Side-chain replacements in a minibinder against a TlpA family reductase

The target was a TlpA family protein disulfide reductase from Thiotrichales.

Target sequence: MLVKLFSLAKTLFLSIITATVLSTAANAFTDFDSKQTTIEDEIGNGKWTIVEVWASDCGACRAHMPDMVKFDGKLDNVRVLGIALDGQPGKAAAQDMIDEYKMPFKNILSNPIEMNAWMELNAEEGLIGTPTFMIFNPEGKLTALQPGILPTTSLVKYIEANS

Starting minibinder: RLENDFDFYYFAPDLAEKYVGEFLKLLEDYRENGRDPYDAYEEFAEKIRRKEGITPTQAQWVLLVIMRELGPDSPELREWMRERLRQ

This is the structural model for those sequences.
Amino acid sequence: MLVKLFSLAKTLFLSIITATVLSTAANAFTDFDSKQTTIEDEIGNGKWTIVEVWASDCGACRAHMPDMVKFDGKLDNVRVLGIALDGQPGKAAAQDMIDEYKMPFKNILSNPIEMNAWMELNAEEGLIGTPTFMIFNPEGKLTALQPGILPTTSLVKYIEANS
Amino acid sequence: RLENDFDFYYFAPDLAEKYVGEFLKLLEDYRENGRDPYDAYEEFAEKIRRKEGITPTQAQWVLLVIMRELGPDSPELREWMRERLRQ
């Protein structure tokens, strides 16, 4: 089984590199106004950045979101960044959730494949589910990664202990 | 609080095995036509979603499992994804 996948993937990967020389546009990460953005642009700006990776069909995300909405803006040196995994096909559903919970923080639209790739390259850990939290210090260094719900009282304690 | 505090897609390995051959055929078709392989990922995720009656996000998890089986030993794929993420 895996030998066939491995062999075919090598062939396709090489061809992909050749074919993409002529590509003109990338649609990796966007905000909800359809503008290109990156996670890197949102961290390392003098504030702690709490990234919540979520999806509109994630029940645990929905249950915890009111706490994150209340948490954003409570500490002057902390901001929240959301990353929705719904992808372009699910953008409307992700936008509906943003509106329903009145999320006061910026959100990036992504998908599980792109988010996993970013995490493997930049956090040396793969994406395993939602919600997932990444905590970046004011200099932009990833200092914690937490799969699953992270109580906001724990966030406050963590930031205080590391400030 | 729920005992399992995040969604985890336990069905994805079985579905990944079911669809891996078809996905690789789609990628080859994209390569032959000079198209962006990222669009093949999105097209195939929508196909799985419709055939299995699952959510778009769940279909993307299936694709992620396929890519994990292919990707750990593919430095070129990692570099391609890094370059795409910078844009």
């Amino acid at each position: 089984m895996l030998v066939k996948l491995f062999s075919l993937a090598k062939t396709l990967f090489l061809s992909i590199i050749t074919a993409t020389v002529l590509s003109t546009a990338a649609n990796a990460f966007t905000d909800f106004d359809s503008k290109q953005t990156t996670i890197e642009d949102e961290i390392g700006n003098g504030k702690w950045t709490i990234v919540e990776v979520w999806a509109s069909d994630c029940g645990a995300c929905r249950a915890h979101m009111p706490d994150m909405v209340k948490f954003d803006g409570k500490l002057d040196n902390v901001r929240v960044l959301g990353i929705a995994l719904d992808g372009q096909p699910g953008k409307a559903a992700a936008q509906d959730m943003i509106d329903e919970y009145k999320m006061p923080f910026k959100n990036i639209l992504s998908n599980p494949i792109e988010m996993n790739a970013w995490m493997e390259l930049n956090a040396e850990e793969g994406l395993i589910g939602t919600p997932t939290f990444m905590i970046f210090n004011p200099e932009g260094k990833l200092t914690a990664l937490q799969p699953g719900i992270l109580p906001t009282t724990s966030l406050v304690k963590y930031i205080e202990a590391n400030s | 609080r729920l005992e399992n505090d995040f969604d985890f897609y336990y069905f994805a390995p079985d579905l990944a095995e079911k669809y891996v051959g078809e996905f690789l055929k789609l990628l080859e078709d994209y390569r032959e036509n000079g198209r962006d392989p990222y669009d093949a990922y999105e097209e195939f995720a929508e196909k799985i979603r419709r055939k299995e009656g699952i959510t778009p996000t769940q279909a993307q998890w299936v694709l992620l499992v396929i890519m994990r089986e292919l990707g750990p030993d593919s430095p070129e794929l990692r570099e391609w994804m890094r370059e795409r993420l910078r844009q």

All structures and changes in binding described here were computed, and none was measured.

Round 1 tried Q60I in the binder's third helix, where Gln60 lay against the target's Asn111 and Pro112. Predicted affinity decreased relative to the starting design, which remained the incumbent. The variant could not be placed reliably on the target. Isoleucine branches close to the backbone and lacks a polar tip, so it may have fitted poorly beside Asn111.

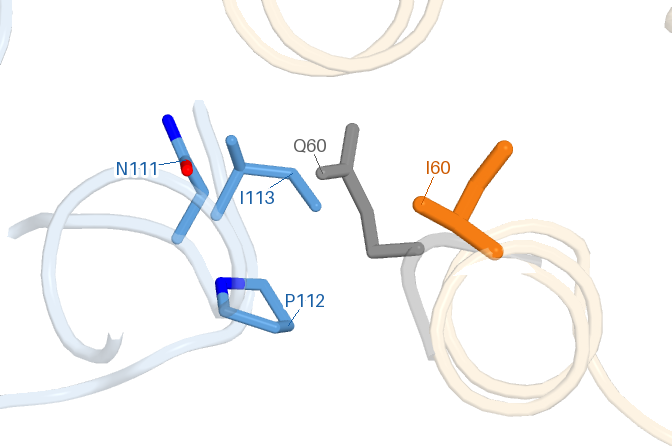
Q60I near target Asn111, Pro112 and Ile113, with the old side chain gray, the new one orange and target residues blue. Only one of the repeated predictions is pictured each time, with dashes for its possible hydrogen bonds; the text counts only contacts that most of the models share.

Round 2 replaced the same glutamine, the neighbor of target Asn111 and Pro112, with Q60Y. Predicted affinity increased, and this variant became the incumbent. Tyr60 kept both partners while the binder repositioned, gaining a hydrogen bond from its Tyr9 to the backbone of target Ile128 and losing contact with target Thr130 and Leu5. An aromatic face plausibly suited the proline ring, with the hydroxyl preserving some polarity.

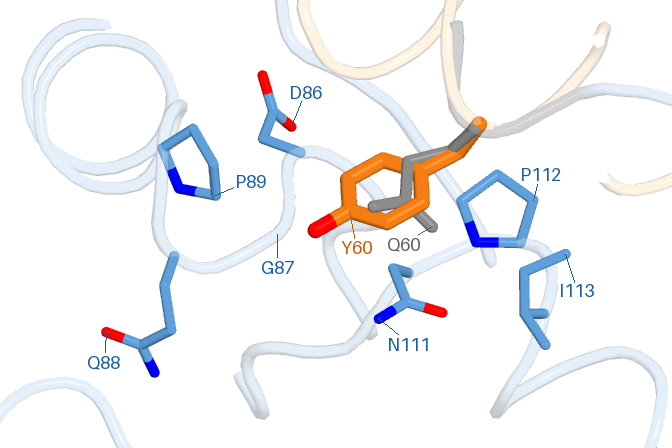
Q60Y with target Asn111, Pro112 and the loop from Asp86 to Pro89.

Round 3 made M67K, also in the third helix, where methionine touched target Ile113. The replacement was predicted to boost binding and was carried forward. Lys67 still met Ile113, presumably through its hydrocarbon stem. The binder settled differently, and its Arg84 gained contact with target Ala28 and a hydrogen bond to the backbone of Ala26. The benefit may therefore have been indirect.

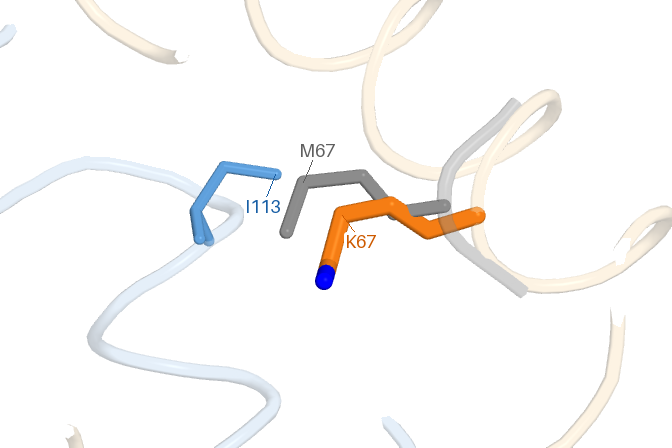
M67K beside target Ile113.

Round 4 combined T55K and W61M. The binder's loop residue Thr55 had hydrogen-bonded to target Asp57, and Trp61 in the third helix had covered target Pro112, Leu127, Ile128 and Gly129. Predicted affinity was much lower, so the incumbent stayed. Lys55 bonded to the backbone of Asp57, while Met61 only grazed the Leu127 to Gly129 loop and the binder moved. Losing the broad indole ring was a likely cost, although neither replacement was tested alone.

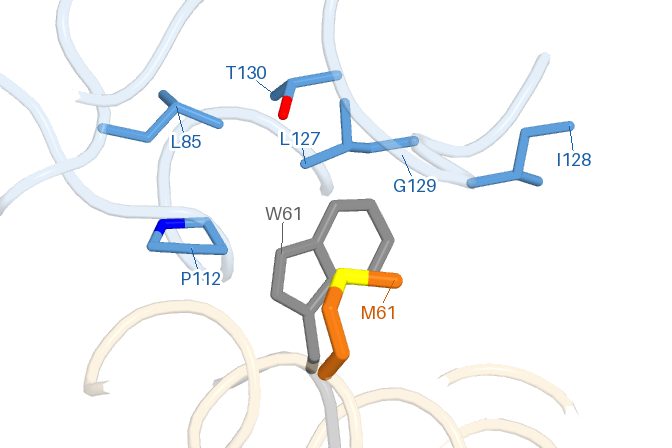
W61M with target Pro112 and the loop from Leu127 to Thr130.

Round 5 tested W80M in the fourth helix, at a tryptophan with no consistent target partner. By the model, the variant was far less likely to bind, and it was dropped. Met80 found no partner either. Binder Arg84 left target Ala28, and binder Glu42 came near the similarly charged target Glu114. Direct contacts did not explain so large a loss; the tryptophan may have supported the binder's own fold.

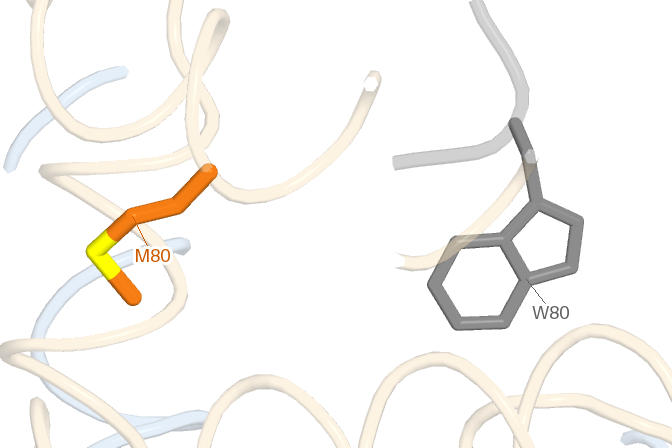
W80M, with the old binder overlaid on the new pose and no target residue near enough to draw.

Round 6 paired F6W with L85F. Phe6, in the binder's N-terminal loop, had touched target Gly148, and Leu85 in the fourth helix had rested among target Phe29, Glu114, Ala117 and Trp118. Predicted affinity decreased, and the pair was discarded. Trp6 merely brushed target Ile128, whereas Phe85 extended its contacts to target Ala28 and Leu121. The binder shifted, losing hydrogen bonds to target Glu114 and Ala26. Either larger ring could have disturbed the fit.

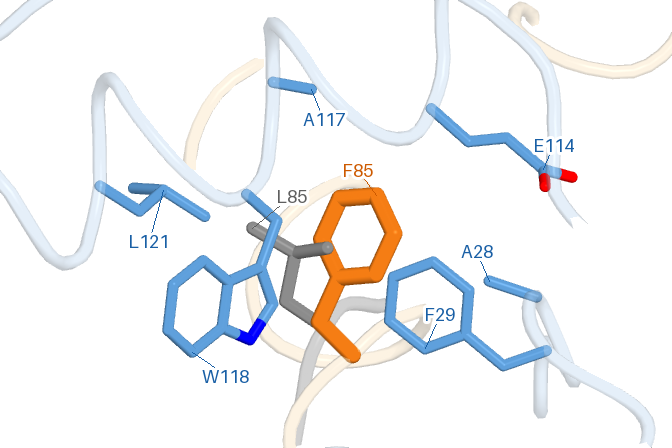
L85F among target Ala28, Phe29, Glu114, Ala117, Trp118 and Leu121.

Round 7 introduced L64I in the third helix, where leucine contacted target Pro112, Ile113 and Asn116. This was predicted to diminish binding sharply, and leucine was retained. Ile64 kept Pro112 and Asn116 but lost Ile113, and binder Tyr38 separated from target Glu114. Since the two side chains are isomers, shape probably mattered: the branch moved toward the backbone, where helices accommodate it less well.

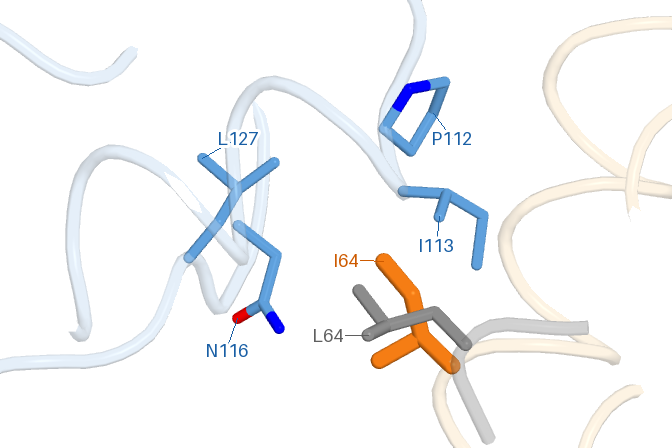
L64I with target Pro112, Ile113, Asn116 and Leu127.

Round 8 applied Y60I to the binder tyrosine lying against target Asn111 and Pro112. Predicted affinity fell steeply, and Tyr60 stayed. As in round 1, isoleucine left the binding arrangement uncertain. Glutamine and tyrosine had both been accommodated, suggesting that this position preferred a longer, partly polar side chain without a branch next to the backbone.

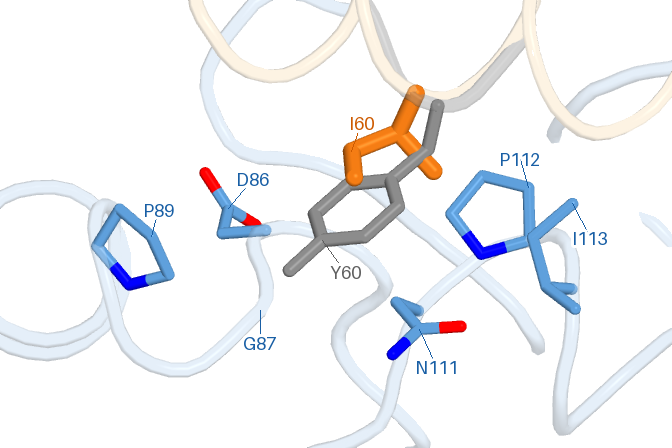
Y60I, overlaid on the earlier design's pose, near target Gly87, Pro89, Asn111 and Pro112.

Round 9 tried L85N at the binder leucine nestled among target Phe29, Glu114, Ala117 and Trp118. The model made this variant much less likely to bind, and the incumbent held. Asn85 formed no lasting contact, and nearby binder Met81 and Arg84 also lost interactions. A short polar amide was probably a poor match for this largely hydrophobic patch.

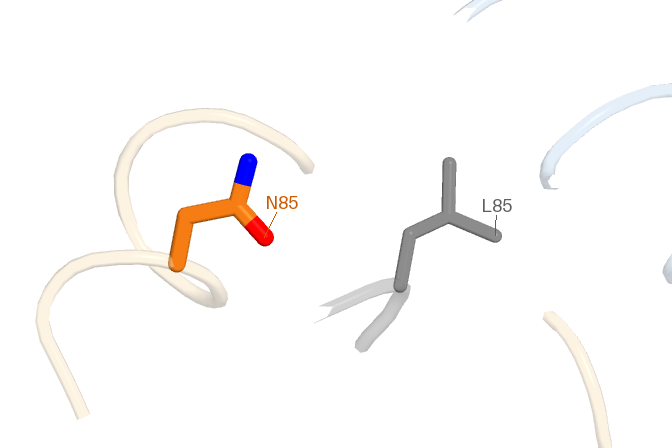
L85N, with the old binder overlaid on the new pose and no target residue within drawing range.

Round 10 brought together N4I and L63M. Asn4 in the binder's N-terminal loop had no regular partner, while Leu63 in the third helix touched target Ile113. Predicted affinity was higher, and the double variant became the incumbent. Ile4 now lay across target Gly129, Thr130, Pro147 and Gly148, and Met63 kept Ile113. The gain came despite the loss of hydrogen bonds from binder Tyr38 and Arg84. Covering a glycine- and proline-rich surface with a nonpolar side chain was a plausible reason, but the two contributions could not be separated.

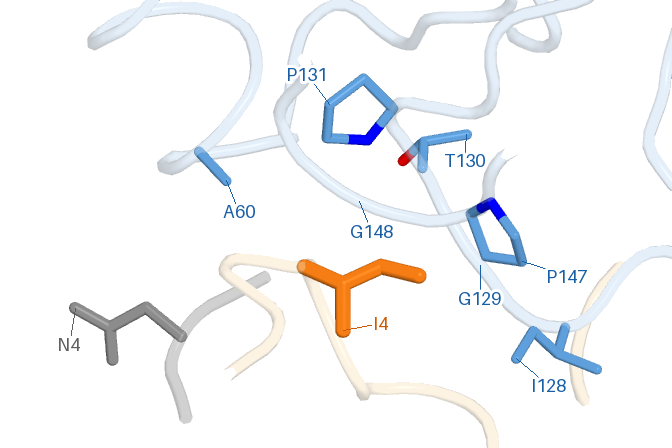
N4I, with the old binder overlaid on the new pose, beside target Gly129, Thr130, Pro147 and Gly148.

Round 11 examined R86Y in the binder's C-terminal tail, where arginine touched target Thr38. Predicted affinity was essentially unchanged, and the incumbent remained. Tyr86 hydrogen-bonded to target Glu40, Trp118 and Asn122, and binder Asp5 bonded to the backbone of target Gly59. Such bonds may have done little more than replace those these groups would otherwise make with water.

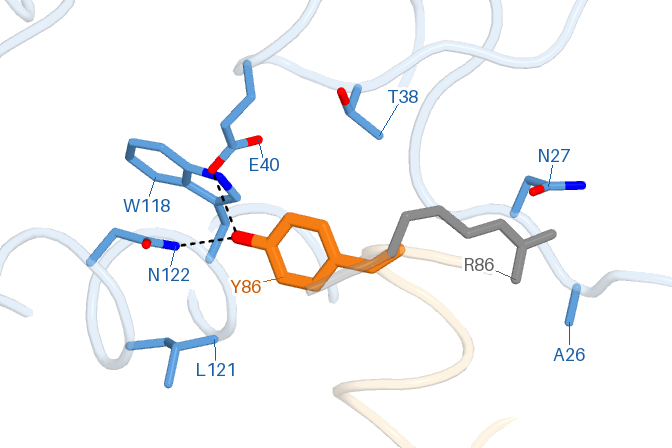
R86Y near target Thr38, Glu40, Trp118 and Asn122.

Round 12 used L85K, replacing the binder leucine that now touched target Phe29, Ala117 and Trp118. A large decrease in predicted affinity followed, and the replacement was rejected. The binder moved, and Lys85 lay along target Trp118 and Leu121, away from Phe29 and Ala117. As with asparagine, the patch seemed to resist a polar group, and burying a charge would be especially costly.

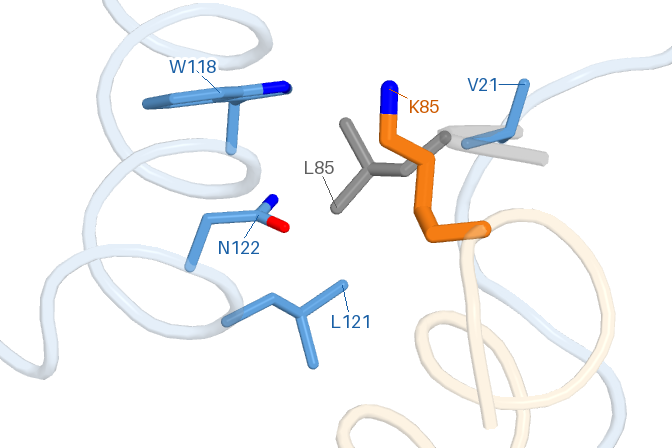
L85K, with the old binder overlaid on the new pose, near target Trp118, Leu121 and Asn122.

Round 13 made T57N and R68K, both in the third helix. Binder Thr57 had lightly touched target Ala55, Asp57, Leu85, Asp86 and Pro112, while binder Arg68 had hydrogen-bonded to target Asn116 and the backbone of Leu127. The pair was predicted to diminish binding and was not kept. Asn57 gained a hydrogen bond to target Asp57, but Lys68 held only the one to Leu127. Lysine may have been unable to span both partners as arginine's broad guanidinium group did, though Asn57 could also have contributed.

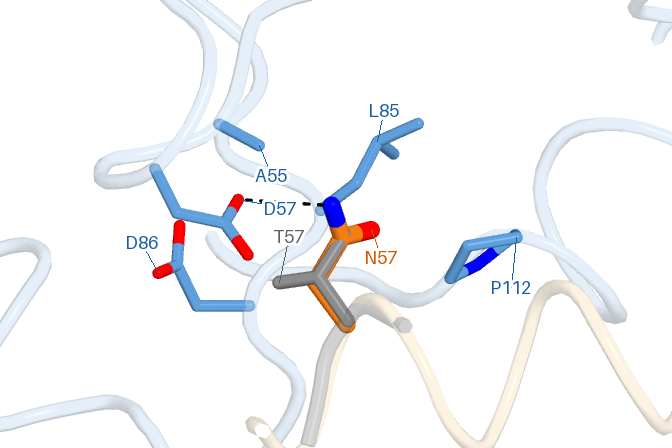
T57N with target Ala55, Asp57, Leu85, Asp86 and Pro112.

Round 14 joined R68K with R84V. Binder Arg68 had bridged target Asn116 and Leu127. Arg84, in the fourth helix, had touched target Ala26, shared a backbone hydrogen bond with Ala28 and formed a salt bridge with Glu114. Predicted affinity was far lower, leaving the incumbent in place. In the altered pose, Lys68 only skimmed its surroundings and Val84 had no persistent partner. The drop exceeded that of round 13, consistent with an added cost from losing the salt bridge, but neither effect was isolated.

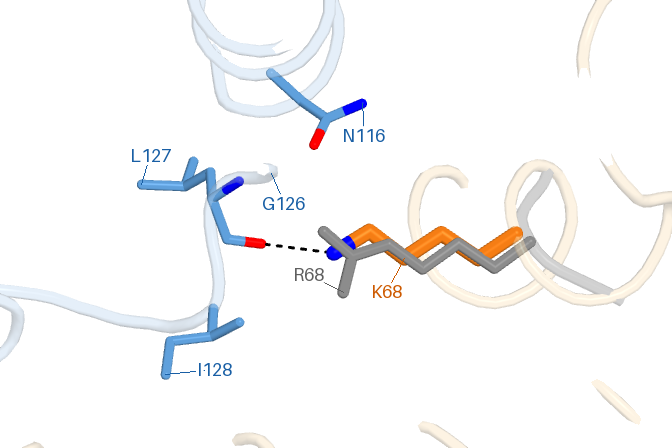
R68K, with the old binder overlaid on the new pose, near target Asn116, Gly126, Leu127 and Ile128.

Round 15 tested L64F with Q87R. Binder Leu64 had contacted target Ile113 and Asn116, and the terminal Gln87 had hydrogen-bonded to target Glu40 and Asn122. By the model, binding became much less likely, and the incumbent stood. Phe64 additionally reached target Pro112 and Leu127, but binder Arg68 lost its bonds to Asn116 and Leu127. Arg87 switched to target Ala26 and Gln36. The phenyl ring may have crowded Arg68, one helical turn away, although the tail replacement could have shared the cost.

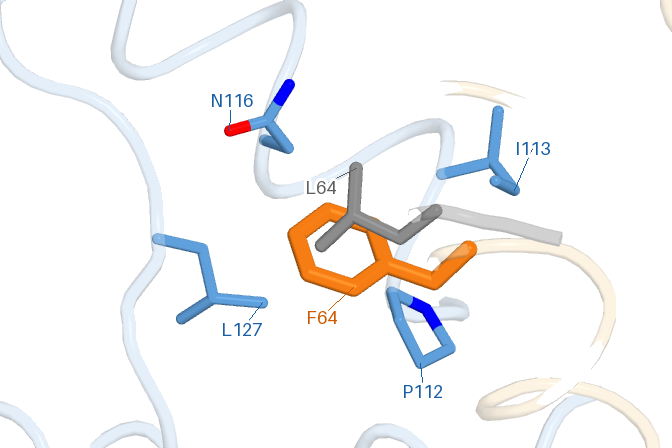
L64F among target Pro112, Ile113, Asn116 and Leu127.

The best design was the incumbent from round 10, carrying N4I, Q60Y, L63M and M67K. Its predicted affinity was much higher than that of the starting design, and its interface was modelled with confidence.

Final sequence: RLEIDFDFYYFAPDLAEKYVGEFLKLLEDYRENGRDPYDAYEEFAEKIRRKEGITPTQAYWVMLVIKRELGPDSPELREWMRERLRQ

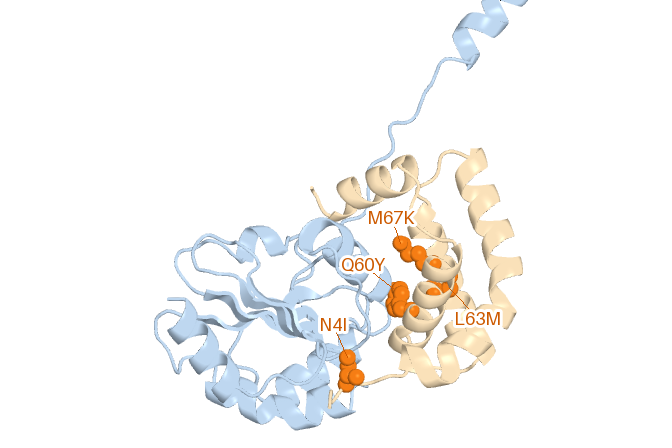
The final complex, with the target pale blue, the binder pale orange and side chains that differ from the start shown as orange spheres.

Overall, the predictions favored close nonpolar packing around the target's Pro112 to Leu121 helix. The preferred binder residues were tyrosine at 60 against Asn111 and Pro112, leucine at 64 against Ile113, and leucine at 85 against Phe29, Ala117 and Trp118. Lysine was favored over methionine at 67, and Trp80 mattered despite little direct contact.

Paired replacements gave more tentative support to a broad aromatic ring at binder position 61, isoleucine at 4 over target Gly129, Thr130, Pro147 and Gly148, and methionine at 63. They also pointed to arginines at 68, bridging target Asn116 and Leu127, and at 84, pairing with target Glu114.

The predictions argued against isoleucine at binder positions 60 and 64 and against polar or charged side chains at 85. Phenylalanine at 64 or 85 also appeared only in designs with lower predicted affinity, despite touching more of the target. Fitting the target's shape while preserving neighboring interactions appeared to matter more than adding contacts.